The target is a helix-turn-helix transcriptional regulator from Streptomyces.

Target sequence: MIPASQPATSQTGPGAGRPAKLYRRSEREVGVSVPARQYELAGQLLADAVEESDSTGEPVRAVLFRKAAELGERLGAEAAAGVVDLLERHGFEPRREGDTVVLGNCPFHLLARKHVETVCGMNLHLLRGALATSGDTGYEACLSPAPGRCCVVLEPAS

Starting minibinder sequence: PSRKERAEFTRFLVITIRRILREIKGEDNVRVTIDGDSGNVLRLNKRELIRLYRRAKRVLAALEQ

Predicted starting complex, target first:
Amino acid sequence: MIPASQPATSQTGPGAGRPAKLYRRSEREVGVSVPARQYELAGQLLADAVEESDSTGEPVRAVLFRKAAELGERLGAEAAAGVVDLLERHGFEPRREGDTVVLGNCPFHLLARKHVETVCGMNLHLLRGALATSGDTGYEACLSPAPGRCCVVLEPAS
Amino acid sequence: PSRKERAEFTRFLVITIRRILREIKGEDNVRVTIDGDSGNVLRLNKRELIRLYRRAKRVLAALEQ
Repeated sequence: MIPASQPATSQTGPGAGRPAKLYRRSEREVGVSVPARQYELAGQLLADAVEESDSTGEPVRAVLFRKAAELGERLGAEAAAGVVDLLERHGFEPRREGDTVVLGNCPFHLLARKHVETVCGMNLHLLRGALATSGDTGYEACLSPAPGRCCVVLEPAS
Repeated sequence: PSRKERAEFTRFLVITIRRILREIKGEDNVRVTIDGDSGNVLRLNKRELIRLYRRAKRVLAALEQ
């Protein structure tokens, strides 16, 4: 953070070499989407899958789902407060409906509507990966499409 | 958009702004950009974000009556 001093006045106890006008600049920018969307992430996963599939000959959908699971595993490994908190922090808007956790937001919403098998499968493997490393063994991720919510839900593991 | 859809969007907005305000607590020199999915983009400083938060909560309360 650049200190919020007003030059020209004081004051002048400034560090040597600083231009007088730096004190007025915004120091931090935060960008969000509402609803929370992650289309750049989806694009990165898709592009990575295409490149690896071209290199190895493995079918691209299999590569995509594996990469989504690997990303999920990295996120879950960092989930100190469990998978539901992780999902809330990433904008999935988890809600309990009985013993099931439904997700009120899909960060890939528009893509999932047009490309259900690929994008909902990607999302399913992402959440399965997160469950695998979050230490939260009470849930499993399943496909359960319904209007107004994400096609992936967390159901109780038997 | 329907009343349910407006309430749902407004709820997402409230939740998101609350999270941002916690993240930037103690920081005054912040620019926040909110992209509303349909190409509507707001660029706000912290004071404007707090005002939007308060307004969004009032709108949400009215929509949920």

All structures here are modelled, and every verdict on binding comes from a computed assessment of the interface, not from a measurement.

Variant 1 changes phenylalanine 12 to methionine and threonine 16 to tyrosine, both in the binder's first helix. It ranks lower than the start, which remains the running best. Neither design can be placed reliably on the target, so there are no contacts to explain the difference.

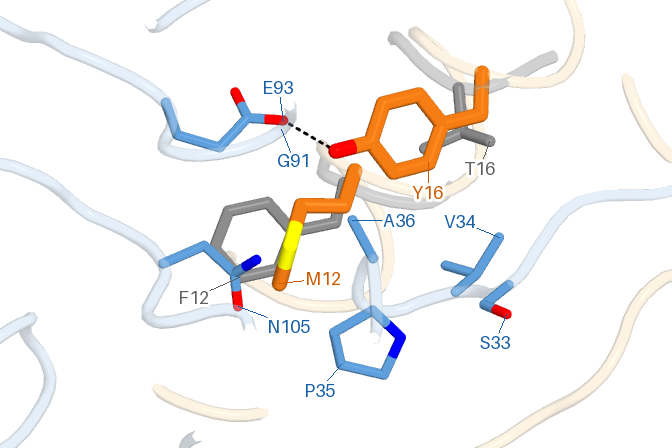
Phe12 to methionine and Thr16 to tyrosine near target Val34, Pro35 and Glu93, with old side chains gray, new ones orange and target residues blue. Here and below, any dashes link polar atoms that lie close in one sampled model; only those that persist from model to model count as bonds in the text.

Variant 2 changes asparagine 29 to glutamate in a binder loop and threonine 33 to phenylalanine in the first strand. The pair is predicted to be deleterious and is dropped. The binder's placement stays uncertain, and neither edit can be singled out.

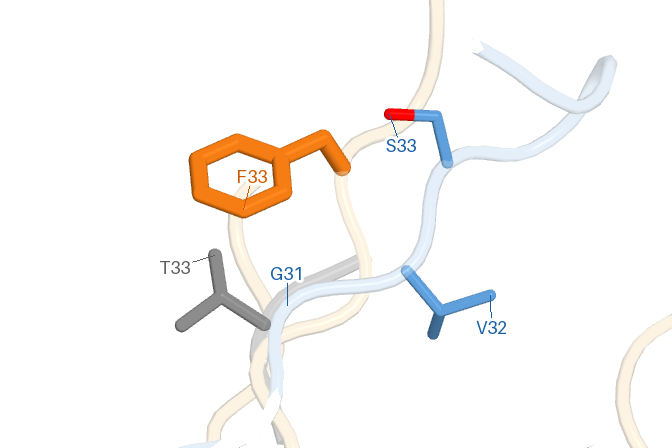
Thr33 to phenylalanine beside target Gly31, Val32 and Ser33.

Variant 3 changes phenylalanine 9 to aspartate in the binder's first helix. Predicted affinity is lower. Trading an aromatic ring for a small acid removes hydrophobic surface, but without a dependable model of the complex, that explanation is a guess.

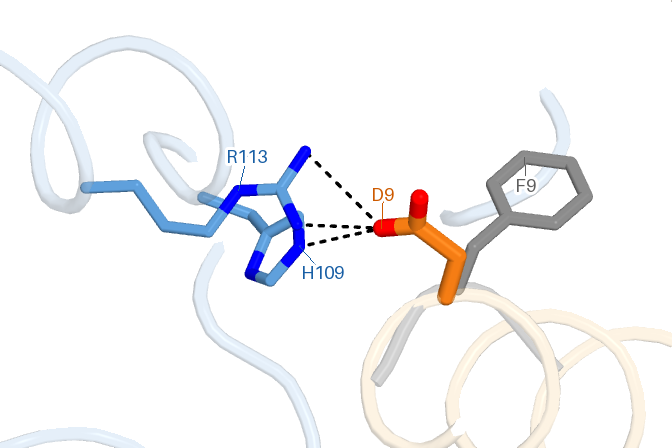
Phe9 to aspartate, shown with target His109 and Arg113.

Variant 4 makes two conservative binder edits, glutamate 27 to aspartate in a loop and valine 30 to leucine in the first strand. It ranks lower, leaving the start as the running best. Again, no well-defined binding mode is available to interpret.

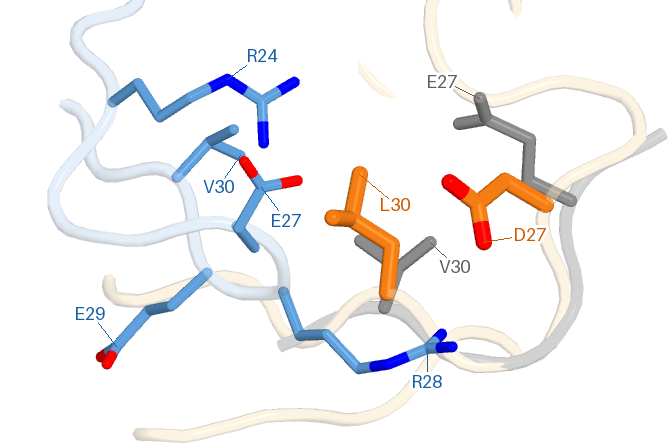
Glu27 to aspartate and Val30 to leucine around target Glu27, Arg28 and Glu29.

Variant 5 changes isoleucine 20 to valine in the binder's first helix. The edit is predicted to stabilize the complex and is carried forward. The binder now takes a definite position, with its Val20 against target Val32. Valine is one carbon smaller, which may let the helix settle more closely on this hydrophobic spot.

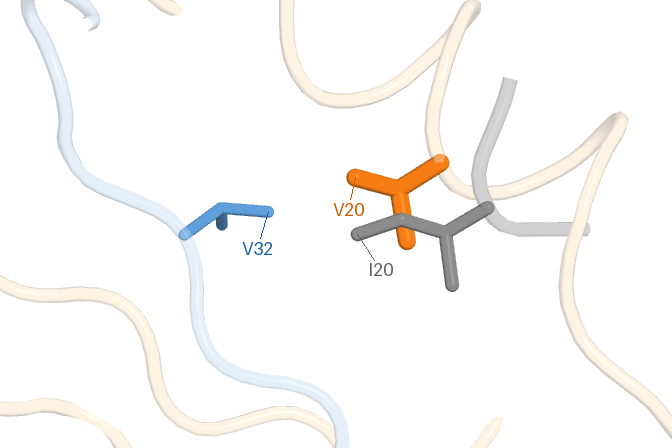
Ile20 to valine next to target Val32.

Variant 6 changes arginine 22 to tyrosine in the same helix. It ranks higher and becomes the running best. Neither side chain touches the target consistently, but binder Asp37 gains packing against target Leu110. The benefit is presumably indirect.

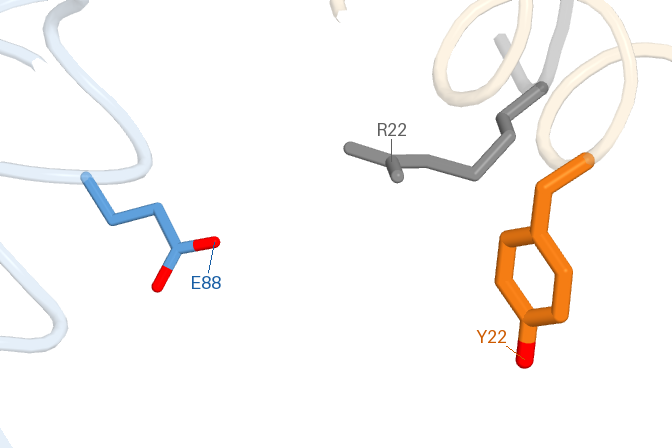
Arg22 to tyrosine, shown with target Glu88.

Variant 7 changes valine 30 to methionine and arginine 31 to glutamine in the binder's first strand. Predicted affinity is far lower. In the running best, binder Val30 rests against target Arg28, and the backbone of binder Arg31 hydrogen bonds to the backbones of target Arg28 and Val30. The variant has no reliable placement. Losing a beta-branched valine may weaken this strand pairing, although the two edits are not separated.

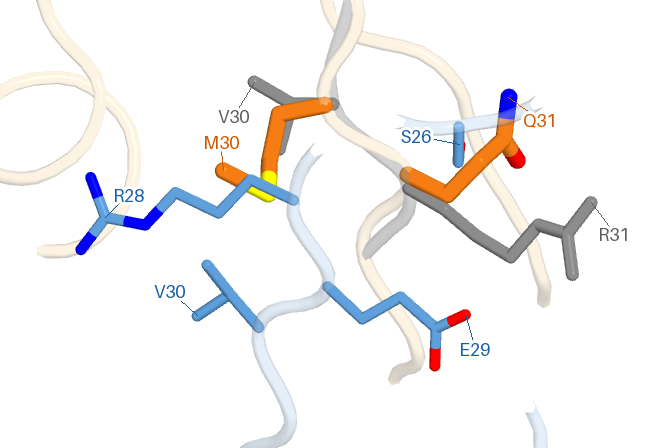
Val30 to methionine and Arg31 to glutamine along target Arg28, Glu29 and Val30.

Variant 8 changes arginine 11 to glycine in the binder's first helix. This is predicted to be strongly deleterious. Arg11 has no lasting contact with the target, yet the binding mode becomes uncertain without it. Glycine favors helices poorly, so it may loosen the scaffold that holds the contacting residues.

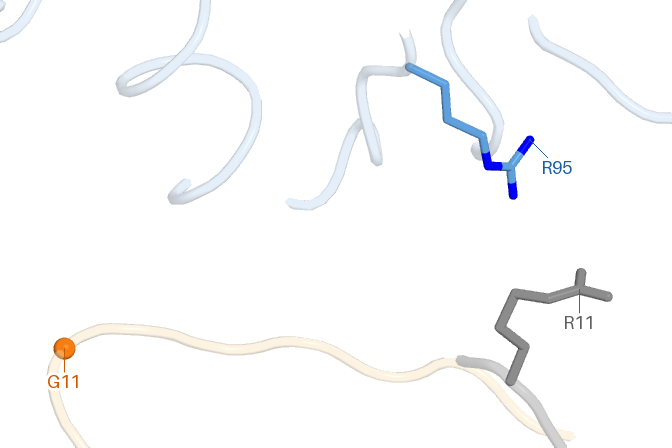
Arg11 to glycine, shown with target Arg95.

Variant 9 changes aspartate 37 to glutamine in a binder loop. It ranks far lower. Binder Asp37 forms a salt bridge with target Arg37 and lies against target Leu110, whereas the glutamine variant cannot be placed with confidence. A longer, neutral amide cannot supply the charge pair, which probably anchors this end of the interface.

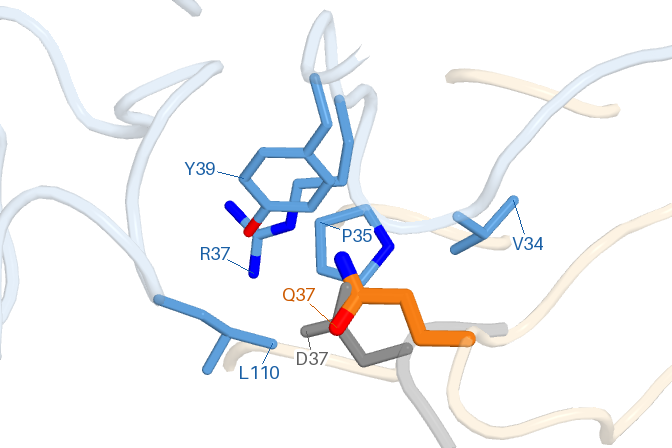
Asp37 to glutamine near target Arg37, Tyr39 and Leu110.

Variant 10 changes asparagine 29 to isoleucine in the loop before the binder's first strand. The edit is predicted to destabilize the complex. Asn29 hydrogen bonds to the backbone of target Arg25, touches target Glu27 and pairs backbone to backbone with target Arg28. Ile29 keeps only the last of these, adding a backbone bond to target Val30 and packing against target Glu29.

The binder shifts, and its Arg31 gains contacts with target Glu29, Gly31 and Val32. However, binder Glu23 and Glu27 both lose their salt bridges to target Arg28, which may outweigh those gains. Variant 6 remains the running best.

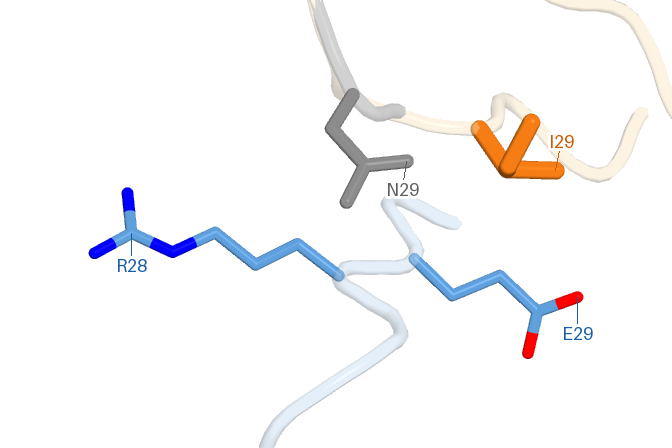
Asn29 to isoleucine beside target Arg28 and Glu29.

Variant 11 changes phenylalanine 12 to arginine in the binder's first helix. Predicted affinity is far higher, and the edit is kept. Phe12 sits against target Pro35, Glu93, Gly104 and Asn105. Arg12 still packs against Pro35 and Glu93, and adds a salt bridge to Glu93 and a hydrogen bond to the Gly104 backbone. Arginine seems to suit this partly polar patch because its stem provides packing while its charged tip engages oxygens that a phenyl ring cannot satisfy.

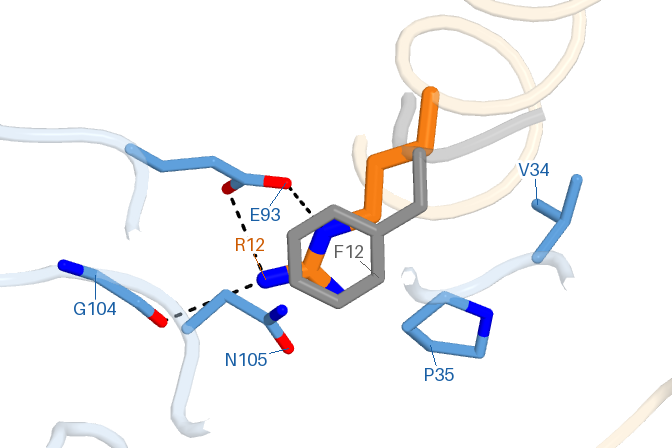
Phe12 to arginine among target Pro35, Glu93, Gly104 and Asn105.

Variant 12 changes the binder's new arginine 12 to tyrosine. It ranks far lower, so arginine stays. Tyrosine cannot form the salt bridge to target Glu93, and the complex is no longer well defined. The missing charge is probably only part of the cause, since phenylalanine here allows a definite placement. The added hydroxyl may also fit poorly.

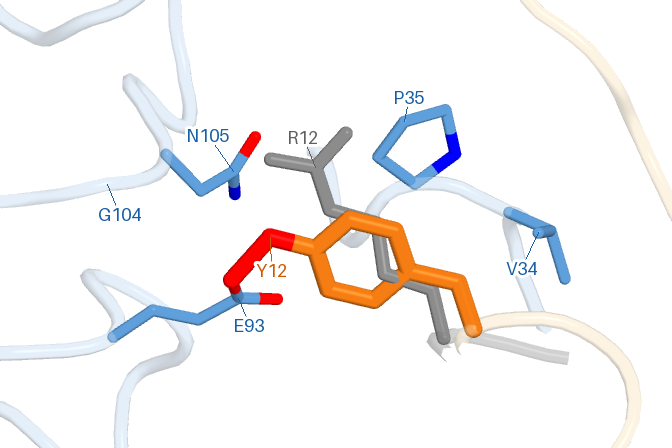
Arg12 to tyrosine among target Pro35, Glu93, Gly104 and Asn105.

Variant 13 changes glutamate 8 to leucine and isoleucine 15 to lysine in the binder's first helix. Together they are predicted to be beneficial, and both are carried forward. Position 8 has no consistent target contact before or after. Ile15 has none either, but Lys15 reaches target Glu88 in a salt bridge. That is a plausible source of the gain, though a contribution from Leu8 cannot be excluded.

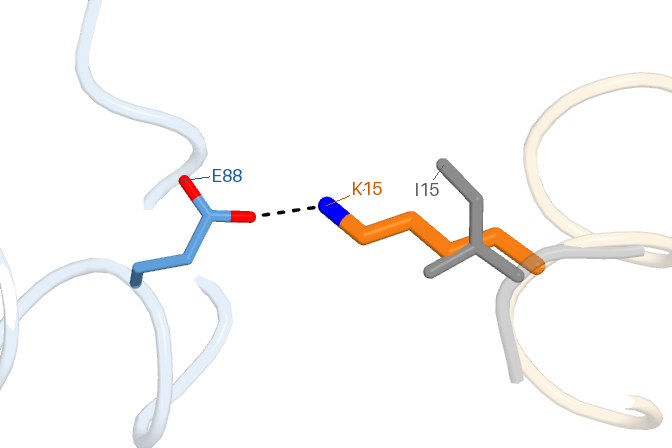
Ile15 to lysine next to target Glu88.

Variant 14 changes glutamate 23 to aspartate in the binder's first helix and aspartate 37 to asparagine in a loop. Predicted affinity is lower. The shorter Asp23 loses the salt bridge to target Arg28, and the neutral Asn37 loses contact with target Arg37 and Leu110. Binder Ile34 also leaves target Val34. A new salt bridge from binder Arg31 to target Glu29 apparently fails to compensate.

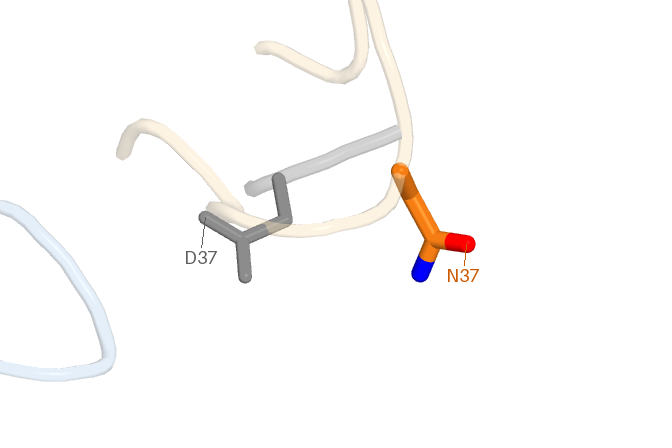
Asp37 to asparagine, with no target residue near enough to draw.

Variant 15 changes glutamate 27 to aspartate and aspartate 37 to tyrosine, both in binder loops. The pair is predicted to destabilize the complex greatly. Asp27 keeps the salt bridge to target Arg28 but not the packing, while Tyr37 holds neither target Arg37 nor Leu110. The binder moves, separating its Arg12 from target Gly104, its Ile34 from target Val34 and its Asp35 from target Ser33. Either edit may contribute, but the result fits a preference for aspartate at binder position 37.

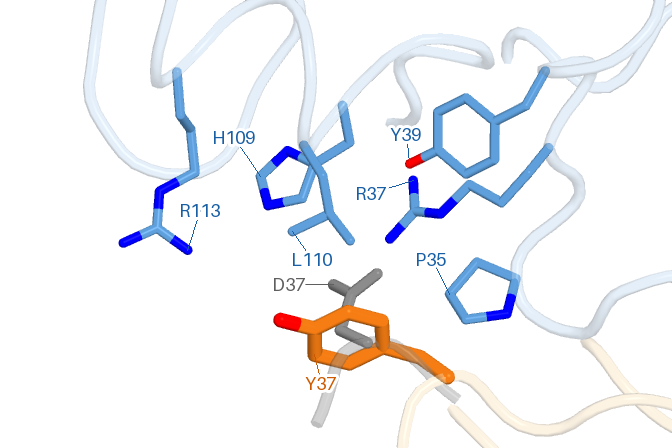
Asp37 to tyrosine near target Arg37, His109 and Leu110.

Variant 16 changes arginine 31 to isoleucine in the binder's first strand. It is predicted to be about neutral and is not kept. Ile31 gives up the packing and salt bridge with target Glu27 but retains the backbone bonds to target Arg28 and Val30. Elsewhere, binder Arg43 gains a salt bridge to target Glu29, and binder Val20 loses contact with target Val30. The backbone pairing may matter more here than the charge, or the changes may cancel.

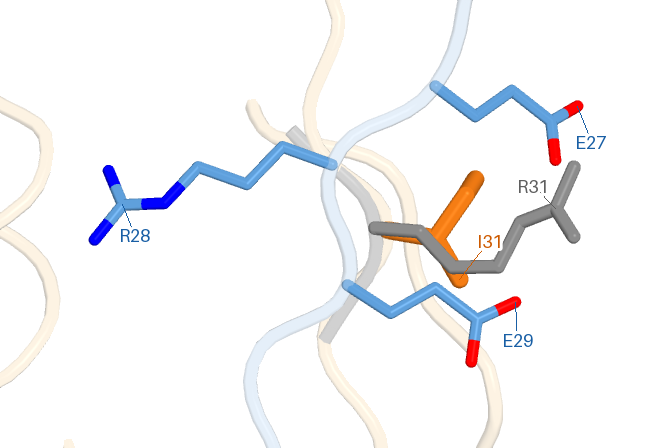
Arg31 to isoleucine beside target Glu27, Arg28 and Glu29.

The overall best is variant 13, which ranks far higher than the start and has a confidently modelled interface. Its edited residues are Leu8, Arg12, Lys15, Val20 and Tyr22.

Final sequence: PSRKERALFTRRLVKTIRRVLYEIKGEDNVRVTIDGDSGNVLRLNKRELIRLYRRAKRVLAALEQ

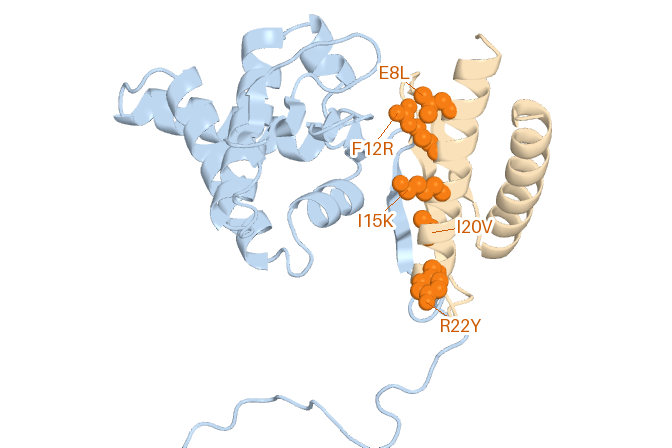
The whole final complex, with the target pale blue, the binder pale orange and side chains that differ from the start as orange spheres.

The predictions favor a binder that pairs its backbone, through positions 29, 31, 33 and 35, with the target stretch from Arg28 to Val34. Alongside it, binder Phe9, Leu13, Thr16, Val20 and Ile34 cover target Val30, Val32 and Val34 with largely hydrophobic side chains, and valine is preferred to isoleucine at position 20.

Around that core, the predictions favor complementary charges. The clearest cases are binder Arg12 facing target Glu93 and binder Asp37 facing target Arg37, each supported by an edit made alone. Binder Lys15 facing target Glu88, and binder Glu23 and Glu27 facing target Arg28, fit the same pattern but are edited only in combination. The charge at binder position 31 appears dispensable.

On the binder, the predictions disfavor an aromatic ring in place of Arg12, a neutral residue in place of Asp37, isoleucine at position 29 and glycine at helix position 11. They also suggest caution about shortening the glutamates that reach target Arg28 or replacing binder Val30 at the start of the paired strand.